Researcher: The target is the anaerobic ribonucleoside-triphosphate reductase-activating protein from Clostridia, possibly just one domain of it.

Target sequence: MDIRIAGIIPESVVDGPGGISYTIFAQGCLHKCAGCHNPNTHSFQGGQIVDCSFILEDIKKYPLSKLVTFSGGDPFYQPREFAYLATKLKEEGYKLVGYTGFFFEKLLEDDHQRKLLELLDILIDGPFIEKYKNLDLRFRGSSNQRIIDVAKTLKHGDIHLIDRYY

Starting minibinder, 85 residues: SREFYLSLFQRKRPQFAWILDLERRMVAAARRYLRAGPSRRSRRRLERAMRRALRHVKREYPHVPASDIDEVYDDFREQVLAAIQ

Predicted complex (target, then binder):
Amino acid sequence: MDIRIAGIIPESVVDGPGGISYTIFAQGCLHKCAGCHNPNTHSFQGGQIVDCSFILEDIKKYPLSKLVTFSGGDPFYQPREFAYLATKLKEEGYKLVGYTGFFFEKLLEDDHQRKLLELLDILIDGPFIEKYKNLDLRFRGSSNQRIIDVAKTLKHGDIHLIDRYY
Amino acid sequence: SREFYLSLFQRKRPQFAWILDLERRMVAAARRYLRAGPSRRSRRRLERAMRRALRHVKREYPHVPASDIDEVYDDFREQVLAAIQ
Repeated sequence: MDIRIAGIIPESVVDGPGGISYTIFAQGCLHKCAGCHNPNTHSFQGGQIVDCSFILEDIKKYPLSKLVTFSGGDPFYQPREFAYLATKLKEEGYKLVGYTGFFFEKLLEDDHQRKLLELLDILIDGPFIEKYKNLDLRFRGSSNQRIIDVAKTLKHGDIHLIDRYY
Repeated sequence: SREFYLSLFQRKRPQFAWILDLERRMVAAARRYLRAGPSRRSRRRLERAMRRALRHVKREYPHVPASDIDEVYDDFREQVLAAIQ
């Protein structure tokens, strides 16, 4: 299964809540946020195409990274490919974090986006909005973005935030 | 190729440089702990290295409030300790 990525940071503390993260930056995004932190990840023709097997082997070099973060452009523009990778990573015991410009509720409307969403432990959703920019926020660029417990939200049918990041 | 490991998404703004410096130093300390294996001695070395990283960042970025550095340090320390469990 091939995915299009902009890059990888194998051991990051800043790119995902809950530990040291193997962070995969997806390539491609249609969210045209003013002041975006990753503008070079917006093109669907940029980055590199890699087989998921490369990532599954490469991550083994980094035992500190107990967490995998899907960031970059928006991984939910490649929901089938990232769901395949997420399935394999969950089988290996990784916790999964995703960043998206979509809202959680919108992701439930598409079958492939829903499948990817259901594999995540944590979703940081919502577009970056420069007016709400706050440099003191951890794991968010603007105060409108939410840090969501995915499993709890799906179980209860309403948004459950992870309190310790507020 | 190793282009995947280049900092394509480096935060180039000066106000974030100290956070990335702290991260680099604390992750390096965690790597050394992992290579040495868990023990009271290696854990003490890890704790000392993280405190040295904190002191280094406070010294090198005097324009950043010490309370901000302490808060980020505490968060990073929690994440490092979780990663080595």

How does this design sit?

Modeller: Binder helices 2 and 4 lie against the target's loop from E11 to I20 and its patch around L64, while binder E71 and D75 form salt bridges with target R138. The binder's N-terminal loop reaches target P10, F54 and D58. These structures and all effects on binding are computed, so they are presumably sensible guesses but not measurements. Each variant is compared with the baseline, the best design so far.

Researcher: What does A83L do? Binder A83, in helix 4, rests against target I20 and L64.

Modeller: The variant is predicted to bind far more weakly, and it has no reliable placement on the target. Leucine probably needs more room than this hydrophobic spot offers. Alanine stays.

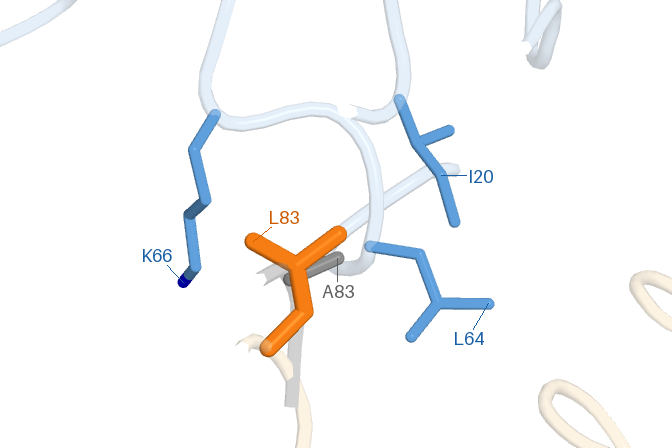
Binder A83L beside target I20, L64 and K66, with the old side chain gray, the new one orange and target residues blue. These views use one predicted model apiece and draw its polar contacts as dashes; a bond that most other predictions lack is treated as absent in the text.

Researcher: And V80T with A83I? Binder V80 only grazes target I20, one helical turn from A83.

Modeller: The modelled interface deteriorates sharply, leaving no trustworthy arrangement. Branched isoleucine may crowd target I20 and L64, though its effect cannot be separated from that of the more polar threonine. Neither is kept.

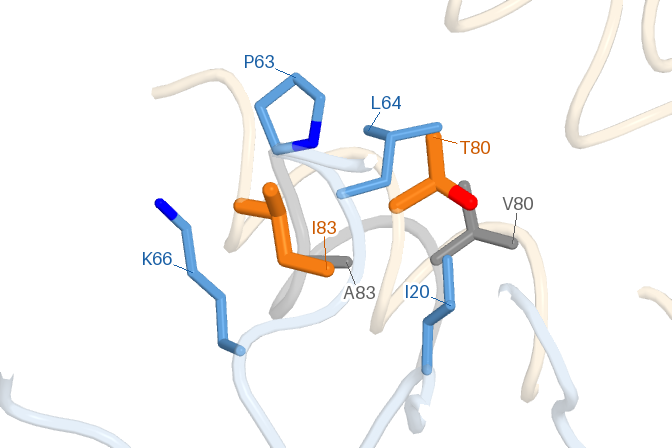
Binder A83I and V80T with target I20, P63, L64 and K66.

Researcher: Suppose A83I comes with F16Y. Binder F16, in helix 2, has no consistent target partner.

Modeller: Predicted binding is again much weaker, with the binder's position uncertain, so the baseline stands. Every variant so far enlarges residue 83, which suggests crowding as the shared cause.

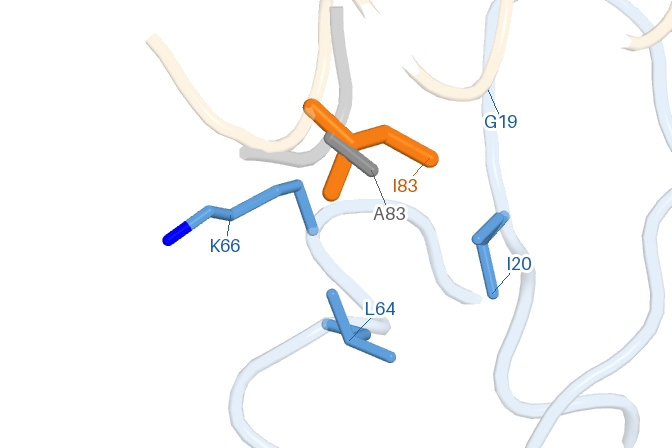
Binder A83I, laid onto the earlier design's pose, with target G19, I20, L64 and K66.

Researcher: What about A83E, at that same contact with target I20 and L64?

Modeller: This too is predicted to bind far more weakly, and no dependable pose emerges. Glutamate adds bulk and a charge that would probably be costly to bury among hydrocarbon side chains. The start remains the baseline.

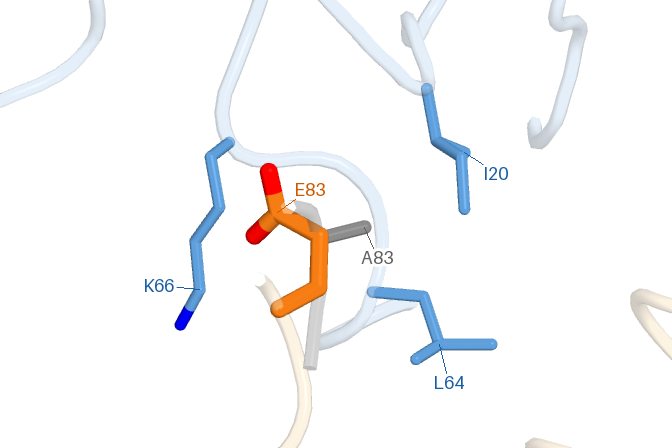
Binder A83E with target I20, L64 and K66.

Researcher: In the binder's N-terminal loop, Y5 touches target P10 and hydrogen-bonds to target D58. What happens with Y5G?

Modeller: The modelled interface improves, and this variant becomes the baseline. The pose shifts, with G5 only brushing target V14, D15 and Y99. Binder L6 now lies against target V14 and bonds through its backbone to target D15, while binder Q79 gains a hydrogen bond to the backbone of target G16. Glycine's small size and flexibility may let the loop settle where its neighbours make better contacts.

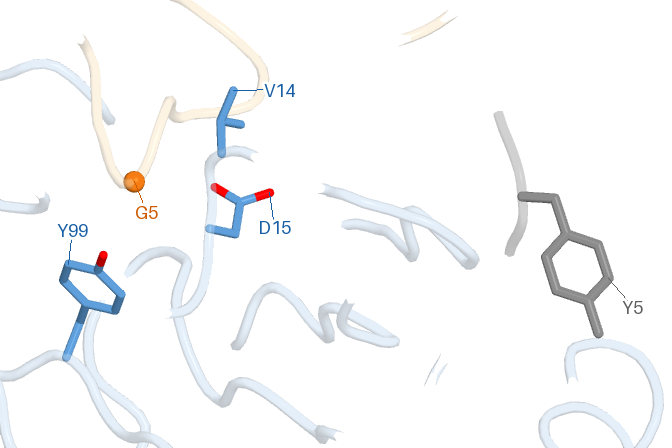
Binder Y5G with target V14, D15 and Y99, the old binder laid onto the new pose.

Researcher: How do R2W and E23W fare together? Binder R2, in the loop, has no regular contact. Binder E23, in helix 2, hydrogen-bonds to target S12 and the backbone of target V13 and V14.

Modeller: The pair is predicted to bind much more weakly and is dropped. W2 finds no steady partner, while W23 bonds to the backbone of target E11 and touches target S12, V13 and I20. In the shifted pose, binder L6 loses its bond to target D15, and binder L8 leaves target A6 and I9. Losing a carboxylate suited to backbone NH groups is a plausible cause, but neither substitution is isolated.

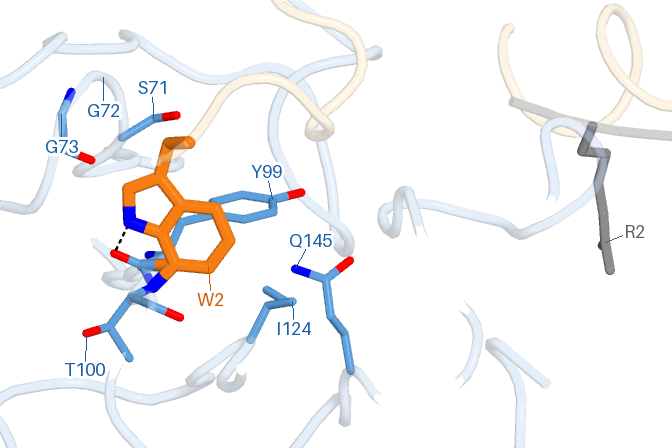
Binder R2W with target residues including S71, Y99, I124 and Q145, the old binder laid onto the new pose.

Researcher: Take E3Q with F4Y, both in the binder's loop. E3 has no stable contact, and F4 now rests on target R138 and F139.

Modeller: That variant is predicted to bind more tightly, so both carry forward. Y4 keeps the same partners, and Q3 lightly meets target V14, L135, L137, R140 and G141. Binder S1 picks up target L135, and binder Q79 gains a bond to the backbone of target V13 while leaving target P17. Removing a charge while retaining the aromatic ring may help the loop tuck in, though the credit belongs to the pair.

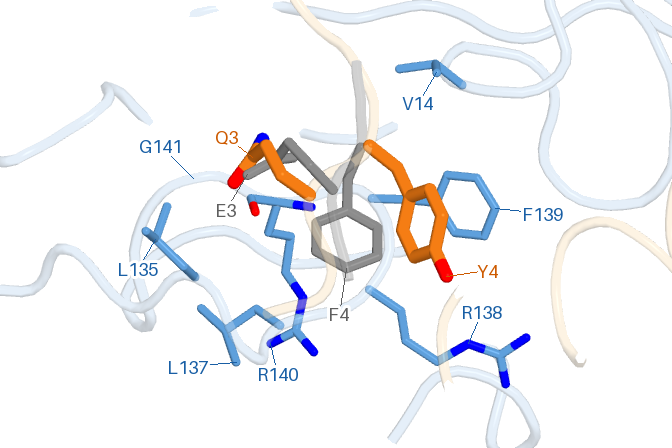
Binder F4Y and E3Q with target V14, L135 and L137 through G141.

Researcher: What of S1G with E78R? Binder S1 has that contact with target L135, and binder E78, in helix 4, forms salt bridges with target R138 and R164.

Modeller: Predicted binding is about the same, and the baseline holds. G1 skims target Y165 and Y166, while R78 has no lasting partner. The salt bridges apparently add little net benefit, perhaps because water competes for those charges.

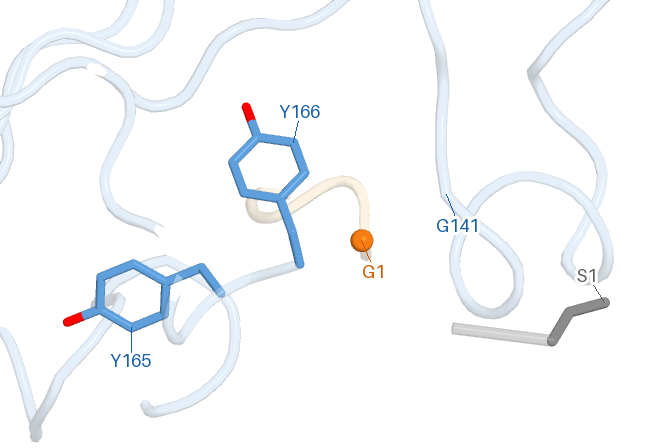
Binder S1G with target G141, Y165 and Y166, the old binder laid onto the new pose.

Researcher: Binder D75, in helix 4, also pairs with target R138. What does D75W do?

Modeller: It leaves the modelled interface about as good as before and is not adopted. W75 leans on target V14, binder I19 reaches target F139, and the backbone of binder G5 bonds to target Y99. These gains may offset losing the salt bridge and the contacts of binder S1 and R2 with target L135.

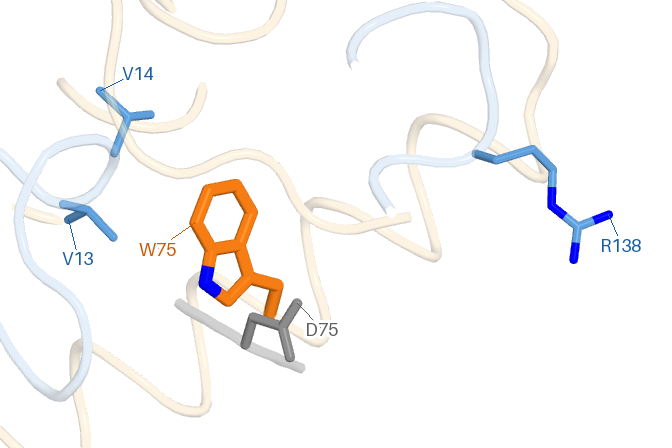
Binder D75W with target V13, V14 and R138.

Researcher: And S7N? Binder S7, in the loop, sits against target H37 and N38, hydrogen-bonding to N38 and to the backbone of H37.

Modeller: The modelled interface deteriorates, so serine stays. N7 keeps both bonds but no longer nestles against target H37. Binder L6 loses target V14, and binder S1 and R2 lose target L135. The larger side chain may preserve its bonds only by displacing the loop.

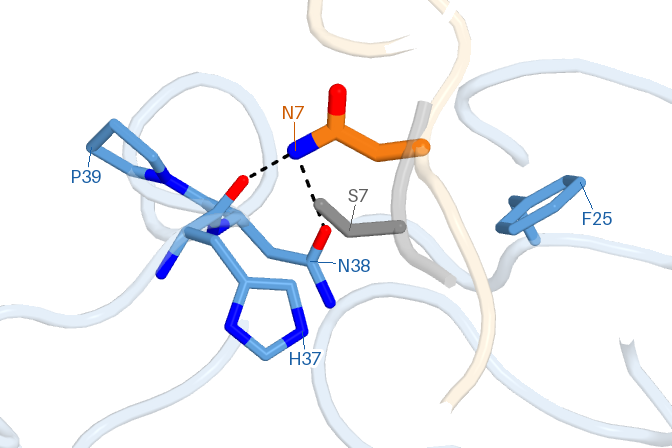
Binder S7N with target F25, H37, N38 and P39.

Researcher: Consider E23V with Q79M. Binder E23 bonds along target S12 to V14, and binder Q79, in helix 4, bonds to the backbone of target V13, G16 and G19.

Modeller: Far weaker binding is predicted, in a different pose, and the pair is set aside. V23 touches target V13 and M79 touches target G19, with none of those hydrogen bonds. The target loop's exposed backbone probably needs polar partners, although the loss cannot be divided between the two substitutions.

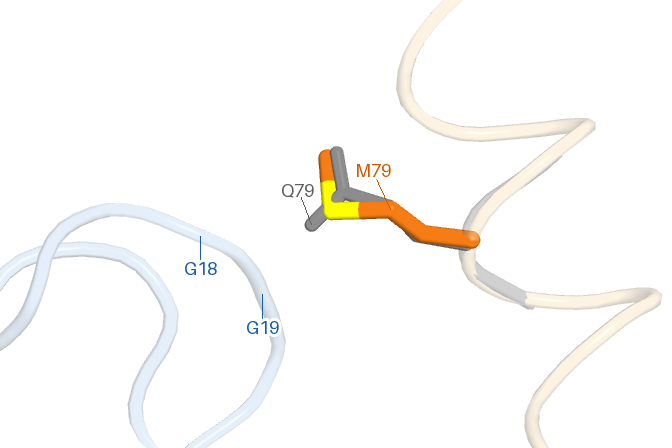
Binder Q79M with target G18 and G19, the old binder laid onto the new pose.

Researcher: How does S7T compare, at the serine that bonds to target H37 and N38?

Modeller: It is predicted to bind more weakly than the baseline and is not kept. T7 retains the bond to the backbone of target H37 and still touches target N38, but loses the N38 hydrogen bond and the close fit against H37. As with asparagine, the site seems to have little room for more than serine.

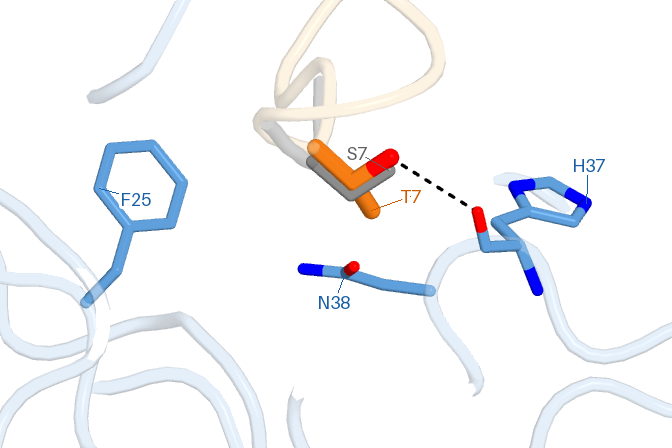
Binder S7T with target F25, H37 and N38.

Researcher: What about Q79K? Besides its hydrogen bonds, binder Q79 lies against target V13, G18 and G19.

Modeller: Tighter binding is predicted, making this the baseline. K79 bonds to the backbone of target V13 and G16, loses the bond to G19, and adds close contact with G16. Binder Q3 now bonds to target Y99 and the backbone of target V14, and touches target P17. Binder S1 and R2 release target L135, and binder G5 loses a backbone bond to target V14. Lysine's positive tip probably suits the target loop's carbonyl oxygens, and the changes around Q3 may contribute.

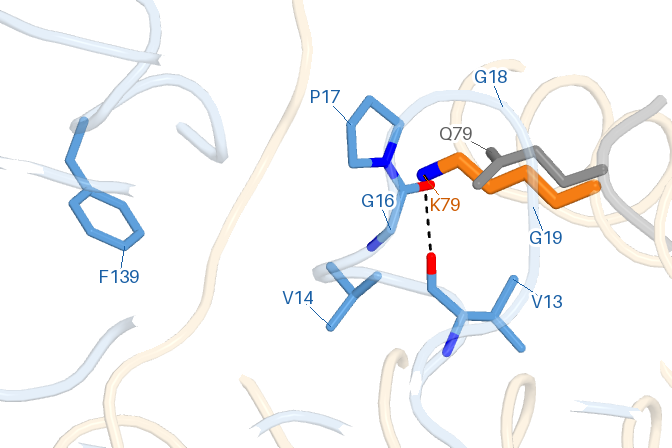
Binder Q79K with target V13, V14, G16 through G19 and F139.

Researcher: From there, what do I19M and K79A do? Binder I19, in helix 2, contacts target L137, and K79 has those backbone partners.

Modeller: The modelled interface deteriorates, and the baseline is unchanged. M19 moves to target V14, while A79 reaches only target G19. The binder's first three residues bond to target L135, but Q3 loses its hold on target V14, P17 and Y99. Alanine's inability to replace lysine's hydrogen bonds is a likely factor, though methionine may matter too.

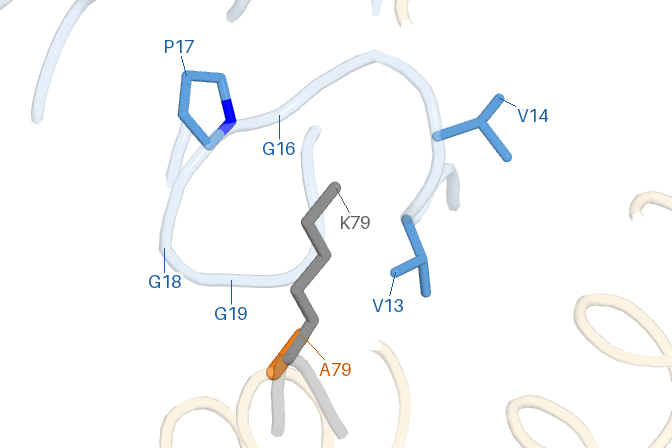
Binder K79A with target V13, V14 and G16 through G19.

Researcher: And Q3W with A83W? Binder Q3 bonds to target V14 and Y99 and touches target P17, I124 and Y165. Binder A83 meets target I20 and L64, its backbone bonding to target K66.

Modeller: This variant is predicted to bind far more weakly and is discarded. The pose shifts, W3 scarcely reaches target V14, and binder Y4 loses its backbone bond to target Y99. W83 leaves target I20 for target P63, L64 and K66, bonding to the backbone of the first two. Crowding at 83 would fit the earlier variants, but the loss of glutamine's bonds could also count.

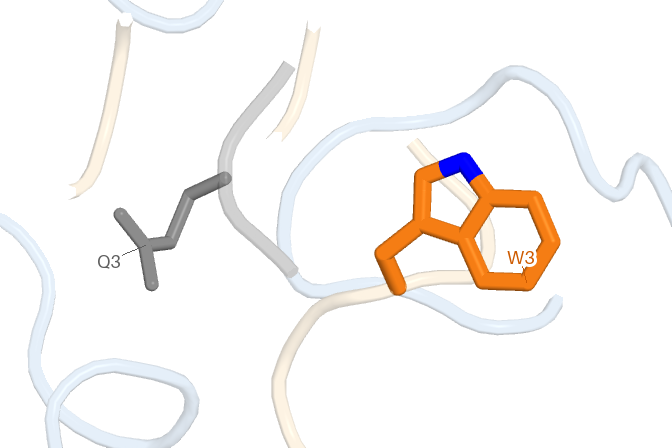
Binder Q3W, the old binder laid onto the new pose, with no target residue close enough to draw.

Researcher: What does F16Y do alone? In this baseline, binder F16 lies against target Y132 and L137.

Modeller: Predicted binding hardly changes, so phenylalanine stays. Y16 contacts target D136 instead, and either ring seems acceptable. That points toward A83I as the trouble in their earlier pairing, although the baseline differs.

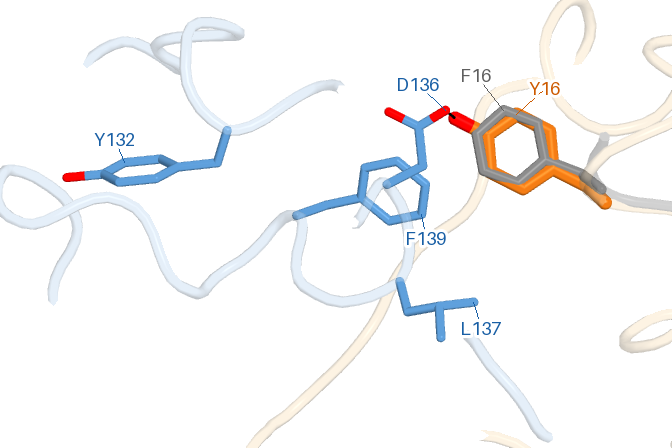
Binder F16Y with target Y132, D136, L137 and F139.

Researcher: How about S7N with Q10V? Binder S7 still bonds to target H37 and N38, and binder Q10, in helix 1, touches and hydrogen-bonds to that same histidine.

Modeller: The modelled interface deteriorates greatly, and neither is retained. In a shifted pose, N7 bonds to target D15, V10 has no stable partner, and binder Q3 loses its contacts with target V14, P17 and Y99. Changing both partners of target H37 may unseat the binder's loop. S7N alone does less harm, but on an earlier baseline, so the share due to Q10V is uncertain.

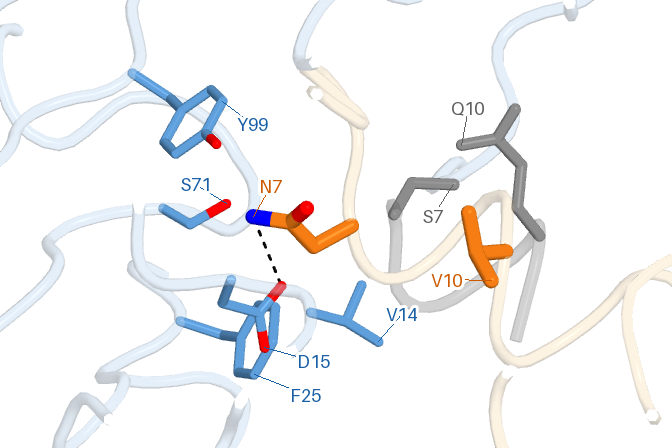
Binder S7N and Q10V with target V14, D15, F25, S71 and Y99, the old binder laid onto the new pose.

Researcher: Binder R43, in helix 3, makes no sustained target contact. What happens with R43L?

Modeller: It is predicted to bind about as tightly, and the baseline stays. L43 is also away from the interface. Binder S7 loses its hydrogen bonds and binder F9 trades target P39 for N38, but the contacts explain neither these distant changes nor their lack of effect.

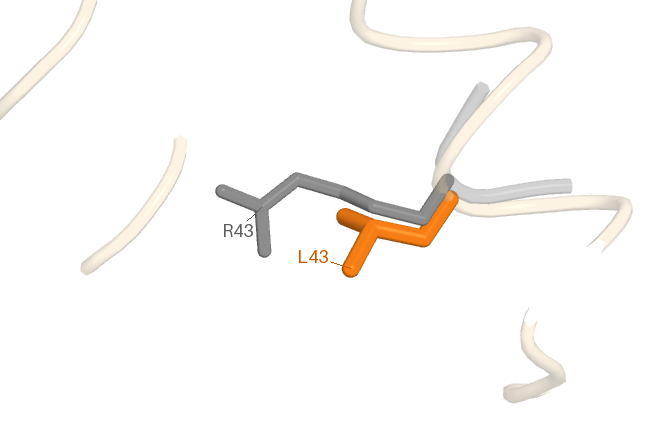
Binder R43L, with no target residue near enough to draw.

Researcher: Which design ranks highest overall?

Modeller: The one carrying E3Q, F4Y, Y5G and Q79K. It is predicted to bind far more tightly than the start, and its interface is modelled with confidence.

Final sequence: SRQYGLSLFQRKRPQFAWILDLERRMVAAARRYLRAGPSRRSRRRLERAMRRALRHVKREYPHVPASDIDEVYDDFREKVLAAIQ

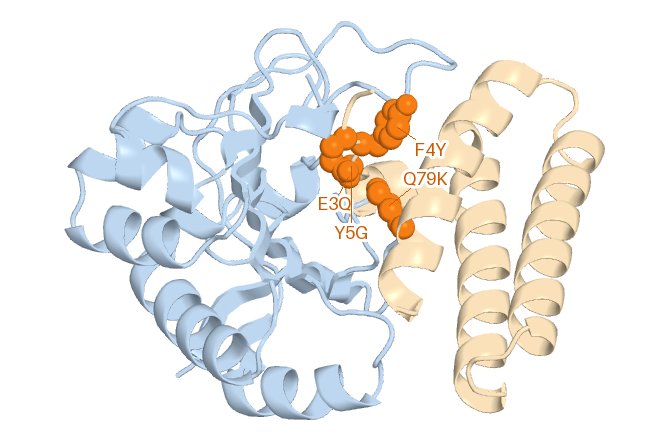
The whole final complex, with the target pale blue, the binder pale orange and side chains that differ from the start as orange spheres.

Researcher: So what does this target want from a binder?

Modeller: The predictions favor polar partners for the backbone of the target's S12 to G19 loop: glutamate at binder position 23, lysine at 79 and glutamine at 3. The evidence for 23 and 3 comes from paired substitutions. Hydrophobic contacts surround these bonds, with binder L6 and F76 on target V14, binder L8 on target I9 and F25, and binder A30 and L34 on target L64.

They also favor small residues at three binder positions: glycine at 5, serine at 7 beside target H37 and N38, and alanine at 83 against target I20 and L64. An aromatic ring at binder position 4 covers target L137 and R138, and glutamine at 10 gives target H37 another partner. Binder positions 1, 16, 43, 75 and 78 tolerate the substitutions tried, even where salt bridges disappear. For tighter predicted binding, avoid enlarging 7 or 83, and avoid replacing the hydrogen-bonding side chains at 3, 10, 23 and 79 with hydrophobic ones.